Single-residue variants of an antibody Fv directed at an HPr domain-containing protein

The target was an HPr domain-containing protein from Bacillota.

Target sequence: MKTVQVYLNSIQKVNSFSHELEQFDNDFDLVSGRYIVDAKSVMGIFSLDLNEPTTLNIHATDSEMGPILEAIKPYIVSEDPK

Starting Fv, numbered sequentially along each chain: VH: QVQLQESGPGLVKPSETLSLTCTVSGFSVSDGLLHWVRQAPGKGLEWLGVILSDGRTLYNTPFTSRLTISVDTSKNQFSLKLSSVTAADTAVYYCARLDGIHPPHWGQGTLVTVSS VL: EIVLTQSPDFQSVTPKEKVTITCRASQSVSKNLHWYQQKPDQSPKLLIKHASTLESGIPSRFSGSGSGTDFTLTINSLEAEDAATYYCQQDLTLTLTFGQGTKLEIK

The predicted pose of the binder on its target:
């Protein structure tokens, strides 16, 4: 399992993020406080407070992880390069 | 404690507008995903639409031209209007909070009959 | 639109028997599938959330299983009070859908 932060602060981001995850058979959790929702569920995502980055848990093997991270890269909170 | 209660006329004439109000207590109408669901006599549950906390609405496809869902935050209510009704719109109408993080809460339902 | 198809539409059952109701989704809903019980003149009552999690206050004879497109509600030793109509419901999308319902009657 790998954990990343994603920022889903618009309807367009939520829809495209959920759509990208649909191409994978893996399980994905979005976590906000004690609430956990299926990240493939648009209903679930909109039930969370989206004004801040949200924790995404990715349940995948090492070989599956690369394609997943590439697909959701636009939504991941990133830092400036050194 | 969370409660939702439907109110409105039980009888509506064909071609007129069906209008219902859901009165909410125990939470603010601005805090949830609020739905209308109906059930024709002897039939299954049919989802009508949802209003989001920011006021945006989504409607079930057959109803997009006839259905309006709105909120009144000052009264802690949300409403359903269904225009141009026919006998096929006779049903028990439920309001509900259905989201991904709270236990579901349903109103008790109110029967609306469309008849001359 | 995600269509949910339940089977059977109707079943007459004997008390103490095991009852199985299925729900098939037209596309994957992951685990975003819930089961409701509805008795005459009552609002729907949630039994199982997220395919397999028993809602608080629901008897342990109820269980759910499945993921993706194929889901099962099981009543493990039916009681007379379980005579009702059962619905599956998905909330993968904001546009909710319900199965057509399965009516259980006691023989």
């Amino acid at each position: 399992m790998k954990t990343v932060q994603v920022y889903l602060n618009s309807i367009q981001k939520v829809n495209s993020f959920s759509h990208e995850l649909e191409q994978f058979d893996n399980d994905f959790d979005l976590v906000s406080g004690r609430y956990i929702v299926d990240a493939k569920s648009v209903m679930g995502i909109f039930s969370l407070d989206l004004n801040e980055p949200t924790t995404l848990n990715i349940h995948a093997t090492d070989s599956e992880m690369g394609p997943i991270l590439e697909a959701i890269k636009p939504y991941i909170v990133s830092e400036d390069p050194k | 404690q969370v409660q939702l209660q439907e109110s409105g006329p039980g009888l509506v004439k064909p071609s007129e507008t069906l209008s219902l109000t859901c009165t909410v207590s125990g939470f603010s109408v601005s805090d949830g995903l609020l739905h209308w669901v109906r059930q024709a006599p002897g039939k299954g549950l049919e989802w009508l639409g949802v209003i989001l906390s920011d006021g945006r609405t989504l409607y079930n496809t057959p109803f997009t031209s006839r259905l309006t869902i709105s909120v009144d935050t000052s009264k802690n209510q949300f409403s359903l209007k269904l225009s141009s009704v026919t006998a096929a719109d006779t049903a028990v109408y439920y309001c509900a909070r259905l989201d991904g993080i709270h236990p579901p809460h349903w109103g008790q339902g109110t029967l609306v009959t469309v008849s001359s | 639109e995600i269509v949910l198809t339940q089977s059977p539409d109707f079943q007459s059952v004997t008390p103490k028997e095991k009852v199985t109701i299925t729900c098939r989704a037209s596309q994957s809903v992951s685990k975003n599938l819930h089961w409701y019980q509805q008795k005459p003149d009552q609002s729907p009552k949630l039994l199982i959330k997220h395919a397999s999690t028993l809602e608080s206050g629901i008897p342990s004879r109820f269980s759910g299983s499945g993921s993706g497109t194929d889901f099962t509600l099981t009543i493990n030793s039916l009681e007379a009070e379980d005579a009702a109509t059962y619905y599956c419901q998905q909330d993968l999308t904001l546009t909710l859908t319900f199965g057509q319902g399965t009516k259980l009657e006691i023989k």

All structures and binding outcomes described here were predicted by a model, and none was measured experimentally.

1. The first candidate carried light-chain L94P, in CDR-L3, where the leucine had rested against Val42, Met43 and Phe46 of a target helix. It ranked lower than the starting design, which remained the running best. The model could not place the variant with confidence, but proline probably covered less of this hydrophobic patch and may also have altered the loop's shape.

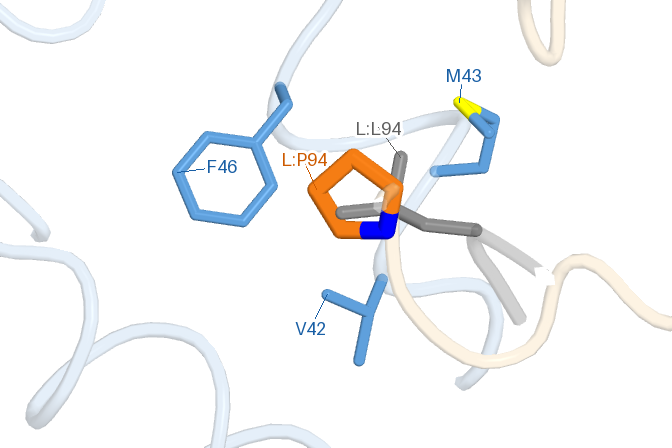
Light-chain L94P, with the old side chain in gray, the new one in orange and target Val42, Met43 and Phe46 in blue. Throughout, dashed lines are the polar contacts of just the one model drawn; some don't hold up in repeat predictions, and the text doesn't count them.

2. Light-chain L92F replaced a CDR-L3 leucine that lay against target Lys40 and shared a backbone-to-backbone hydrogen bond with target Val42. The modelled interaction got weaker, and the edit was dropped. No reliable arrangement of the complex emerged; the rigid ring may have been hard to fit where the two backbones met.

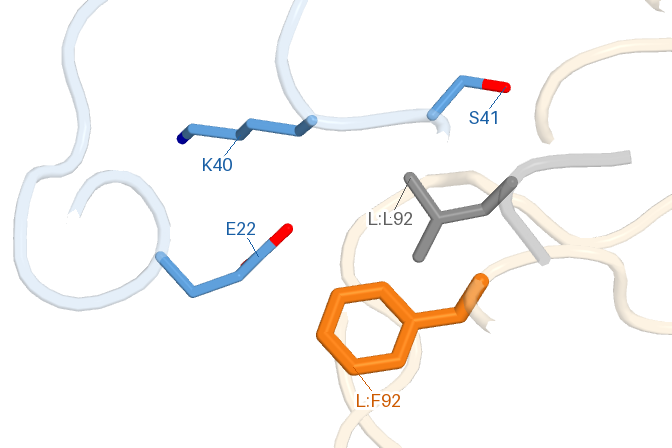
Light-chain L92F, shown with target Glu22, Lys40 and Ser41.

3. In CDR-H2, heavy-chain R56I exchanged an arginine that packed against target Ile11. This candidate was predicted to bind more tightly and became the running best. The isoleucine only grazed Ile11, so added packing did not explain the gain. Removing a charged, flexible side chain from beside a hydrophobic residue may have helped.

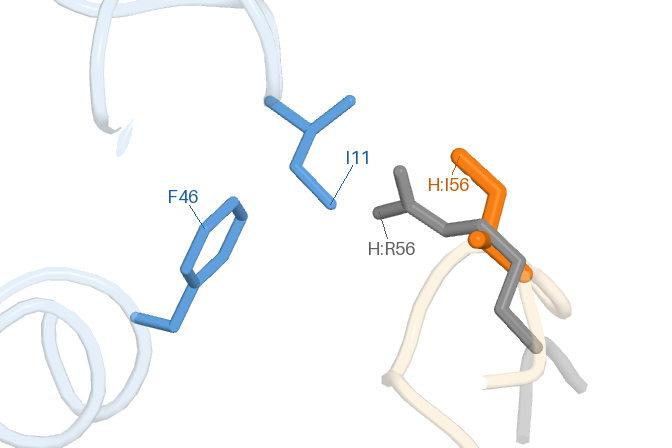
Heavy-chain R56I, shown with target Ile11 and Phe46.

4. Heavy-chain I101G removed the CDR-H3 side chain that contacted target Tyr35 and Ser47. By the model, the candidate was far less likely to bind than the running best, and isoleucine was kept. Its position on the target was uncertain. Glycine presumably gave up the packing against the tyrosine and left the loop more mobile.

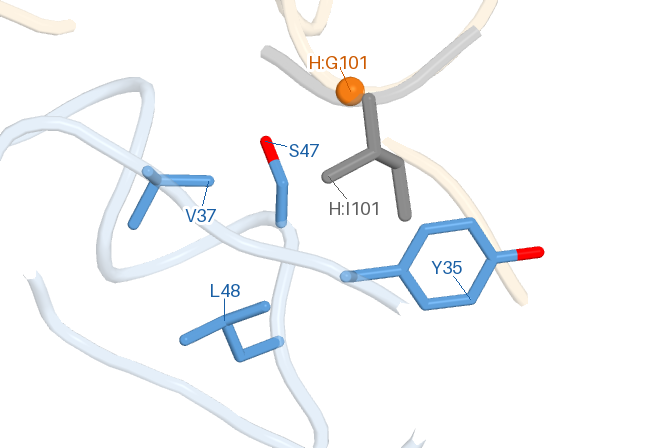
Heavy-chain I101G laid onto the earlier design's pose, with target Tyr35, Val37, Ser47 and Leu48.

5. Heavy-chain L98F enlarged a CDR-H3 residue that had only marginal contact with target Met43. The candidate ranked lower and was set aside. Without a dependable model of its interface, the cause remained unclear, although a phenyl ring could have crowded neighbouring antibody residues.

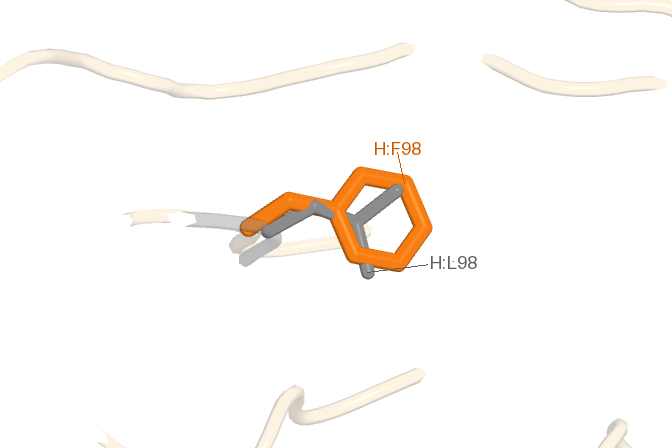
Heavy-chain L98F, with no target residue near enough to be drawn.

6. Light-chain T93G took the side chain from a CDR-L3 threonine that brushed target Val42 and Met43. Binding was predicted to be weaker, so threonine stayed. The model did not settle on a binding geometry. Since the threonine had contributed little direct contact, glycine may instead have loosened the loop that presented light-chain Leu92 and Leu94.

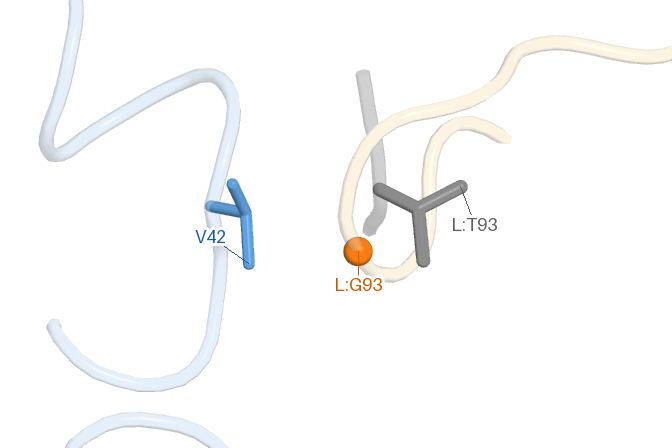
Light-chain T93G laid onto the earlier design's pose, with target Val42.

7. Heavy-chain G100P changed a CDR-H3 glycine whose backbone formed a hydrogen bond to target Ser47. The modelled interaction weakened, and the running best was unchanged. Proline packed against target Met43 and Gly44, and heavy-chain His35 gained contact with Met43, but the bond to Ser47 disappeared. The added packing apparently did not offset that loss or the constraint proline placed on the backbone.

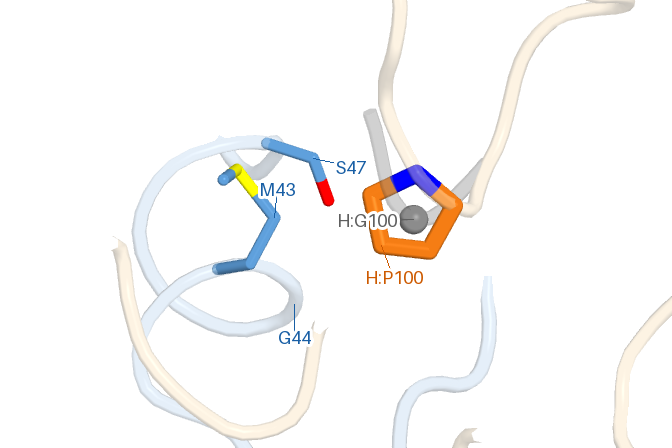
Heavy-chain G100P, shown with target Met43, Gly44 and Ser47.

8. Heavy-chain G100Q altered the same glycine, with its backbone bond to target Ser47. The candidate ranked far higher and became the running best, now carrying heavy-chain R56I and G100Q. Glutamine preserved the backbone bond, lay against target Met43 and Gly44, and added a hydrogen bond to target Ser41. It seemed to supply the packing that proline had offered while also satisfying polar groups at both serines.

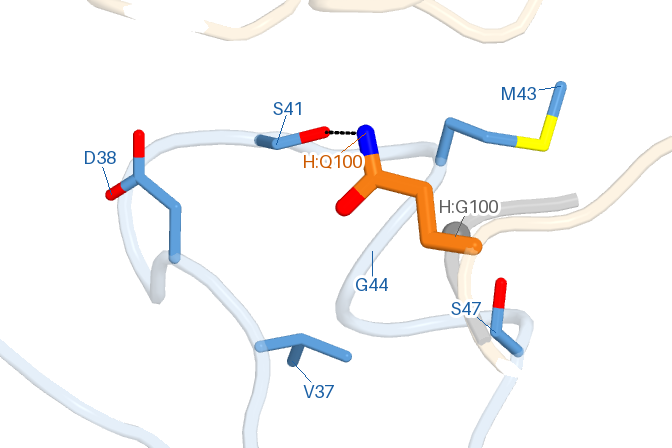
Heavy-chain G100Q, shown with target Ser41, Met43, Gly44 and Ser47 among the surrounding residues.

9. Light-chain L94Y put tyrosine in place of the leucine spanning target Val42, Met43 and Phe46. This candidate was less likely to bind, by the model, and was not carried forward. Tyrosine retained only the Val42 contact, and heavy-chain Gln100 lost its packing against Met43. Together with the proline result, this suggested that the patch suited the particular size and aliphatic shape of leucine.

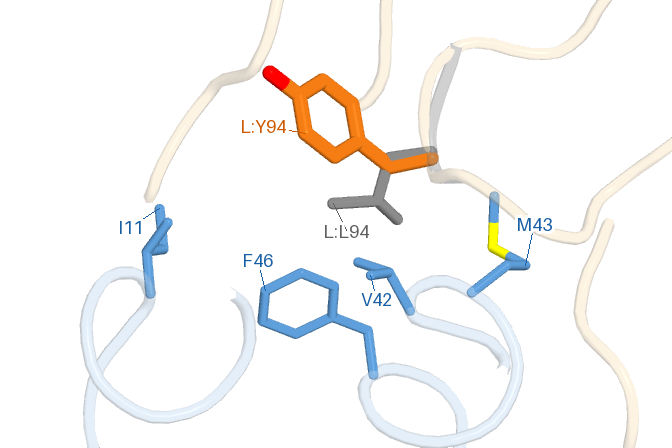
Light-chain L94Y, shown with target Ile11, Val42, Met43 and Phe46.

10. Light-chain S30R replaced a CDR-L1 serine that had hydrogen-bonded to target Asp38 in the starting design but scarcely reached it in the running best. The modelled interaction got stronger, and the edit was retained. Arginine formed salt bridges with target Asp27 and Asp38 and lay along Asp38 and Lys40. Firmer engagement of this acidic site probably outweighed any repulsion from the target's nearby, positively charged Lys40.

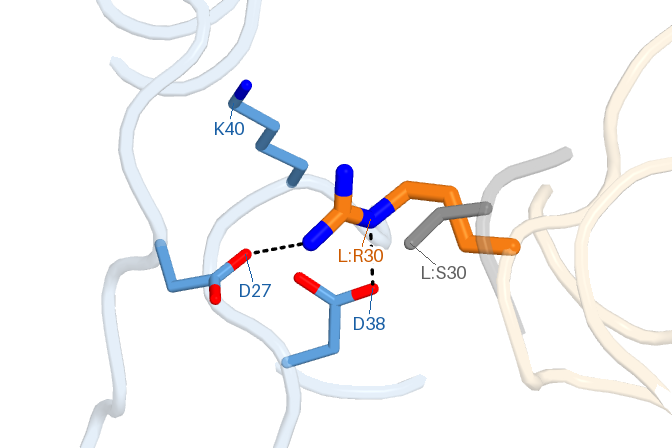
Light-chain S30R, shown with target Asp27, Asp38 and Lys40.

11. Light-chain D91W substituted a CDR-L3 aspartate that contacted target Met43 and hydrogen-bonded through its backbone to target Ser41. The candidate was predicted to bind far more weakly and was discarded. Tryptophan kept both interactions, but packing was lost between heavy-chain Ile56 and target Ile11, and between light-chain Arg30 and target Asp38. These losses in other loops suggested that the bulky indole had shifted the way the Fv sat on the target.

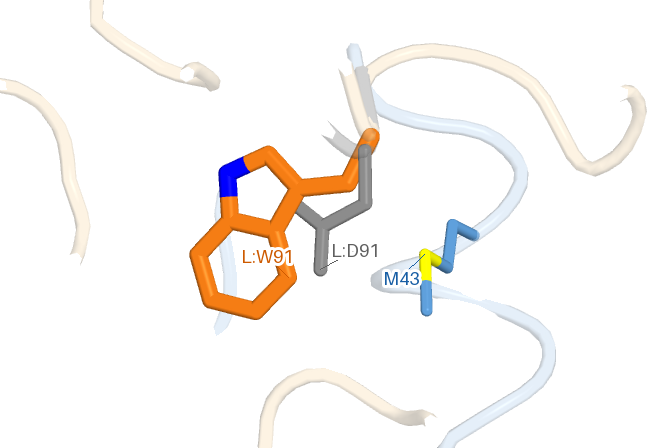
Light-chain D91W, shown with target Met43.

12. Heavy-chain Q100E introduced an acid in place of the glutamine that bonded to target Ser41 and Ser47 and covered Met43 and Gly44. It ranked lower, so glutamine remained. Glutamate kept the packing and the backbone bond to Ser47, but not the bond to Ser41. That serine gained a hydrogen bond with light-chain Asn32 and lost one with light-chain Asp91. Heavy-chain Leu33 also stopped packing against target Met43, as did light-chain Arg30 against target Asp38. Because glutamate and glutamine are so alike in shape, the likely cause was the added charge or the loss of the amide's hydrogen-bond donor.

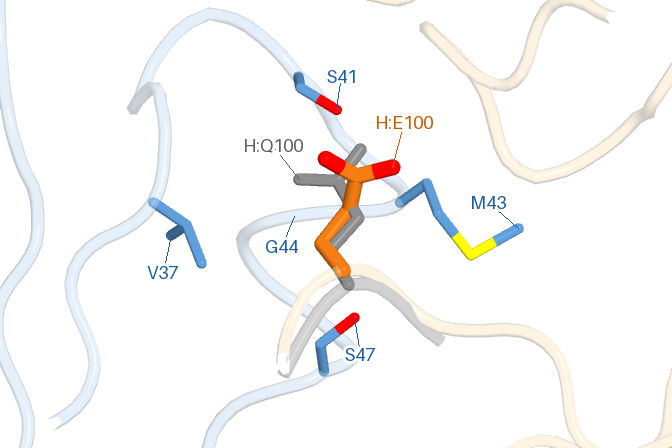
Heavy-chain Q100E, shown with target Val37, Ser41, Met43, Gly44 and Ser47.

13. Heavy-chain H35Y changed a CDR-H1 histidine at the edge of contact with target Met43. The model made this candidate less likely to bind, and histidine was kept. Tyrosine did pack against Met43, so the contacts did not account for the result. The larger ring may have fitted poorly among its antibody neighbours.

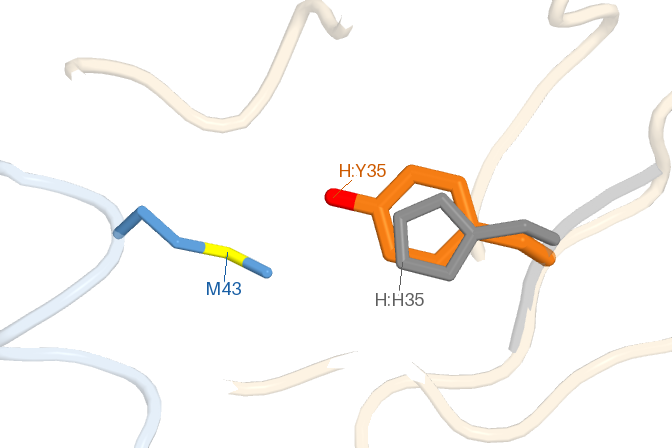
Heavy-chain H35Y, shown with target Met43.

14. Heavy-chain I101N placed a polar side chain where isoleucine had rested on target Tyr35 and Ser47. The modelled interaction became much weaker, leaving the running best as it was. Asparagine still touched both residues and even added a hydrogen bond to the backbone of Ser47. Read alongside the glycine variant, this implied that the position needed hydrophobic bulk, for which an extra hydrogen bond was no substitute.

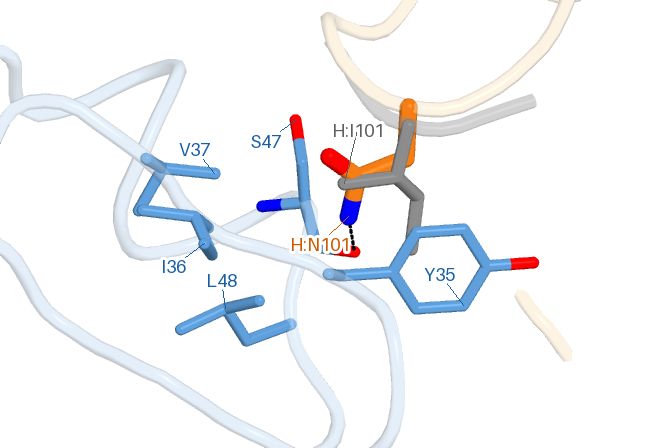
Heavy-chain I101N, shown with target Tyr35, Ile36, Val37, Ser47 and Leu48.

15. Light-chain R30N exchanged the arginine that paired with target Asp27 and Asp38 and ran close to Lys40. The candidate ranked about the same, and the running best kept arginine. Asparagine made a hydrogen bond to Asp38, giving up the salt bridges but also avoiding the like charge of Lys40. Reaching Asp38 may therefore have mattered more than carrying a positive charge.

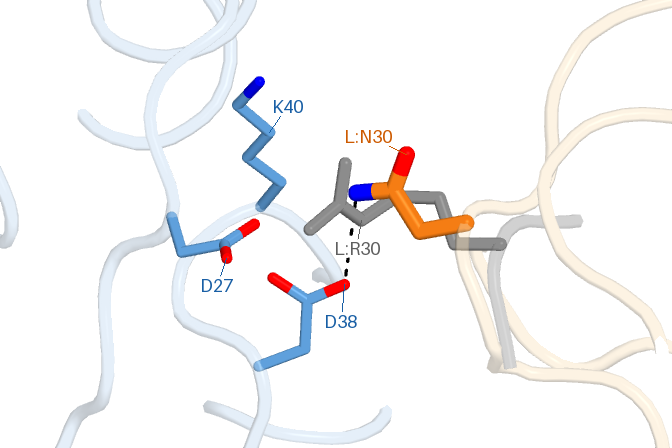
Light-chain R30N, shown with target Asp27, Asp38 and Lys40.

The best design overall combined heavy-chain R56I and G100Q with light-chain S30R. It ranked far higher than the starting design, and its interface was predicted with confidence.

Final Fv: VH: QVQLQESGPGLVKPSETLSLTCTVSGFSVSDGLLHWVRQAPGKGLEWLGVILSDGITLYNTPFTSRLTISVDTSKNQFSLKLSSVTAADTAVYYCARLDQIHPPHWGQGTLVTVSS VL: EIVLTQSPDFQSVTPKEKVTITCRASQSVRKNLHWYQQKPDQSPKLLIKHASTLESGIPSRFSGSGSGTDFTLTINSLEAEDAATYYCQQDLTLTLTFGQGTKLEIK

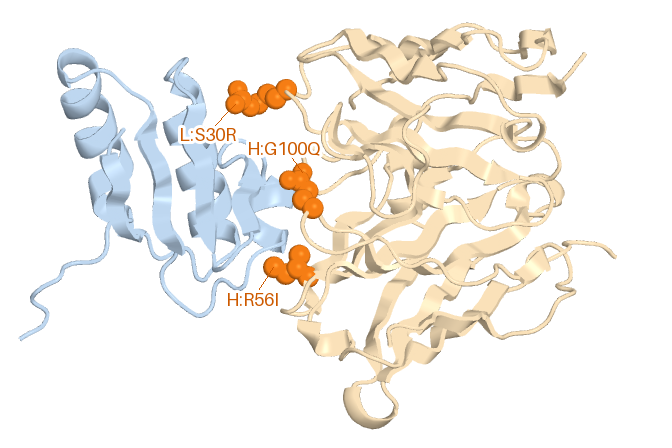
The whole final complex, with the target in pale blue, the antibody in pale orange and the side chains that differ from the start as orange spheres.

Taken together, the predictions favoured aliphatic side chains over the target helix running from Val42 to Ser47. Light-chain Leu94 and Leu96 and heavy-chain Leu33 surrounded target Met43, heavy-chain Leu52 met target Phe46, and heavy-chain Ile101 supplied hydrophobic bulk against target Tyr35 and Ser47. Beside target Ile11, isoleucine was preferred to arginine at heavy-chain position 56.

Among the polar contacts, the model favoured a neutral glutamine at heavy-chain position 100, bonding to target Ser41 and Ser47. Either arginine or asparagine served at light-chain position 30 to engage target Asp38, which light-chain Asn32 also bonded in the final design. The backbone of light-chain Asp91 and Leu92 held target Ser41 and Val42.

The predictions argued against larger aromatic residues at light-chain positions 91, 92 and 94 and heavy-chain positions 35 and 98. They also disfavoured proline at light-chain 94 or heavy-chain 100, glutamate at heavy-chain 100, and glycine at light-chain 93. The largest predicted penalties came from tryptophan at light-chain 91 and from replacing heavy-chain Ile101 with glycine or asparagine.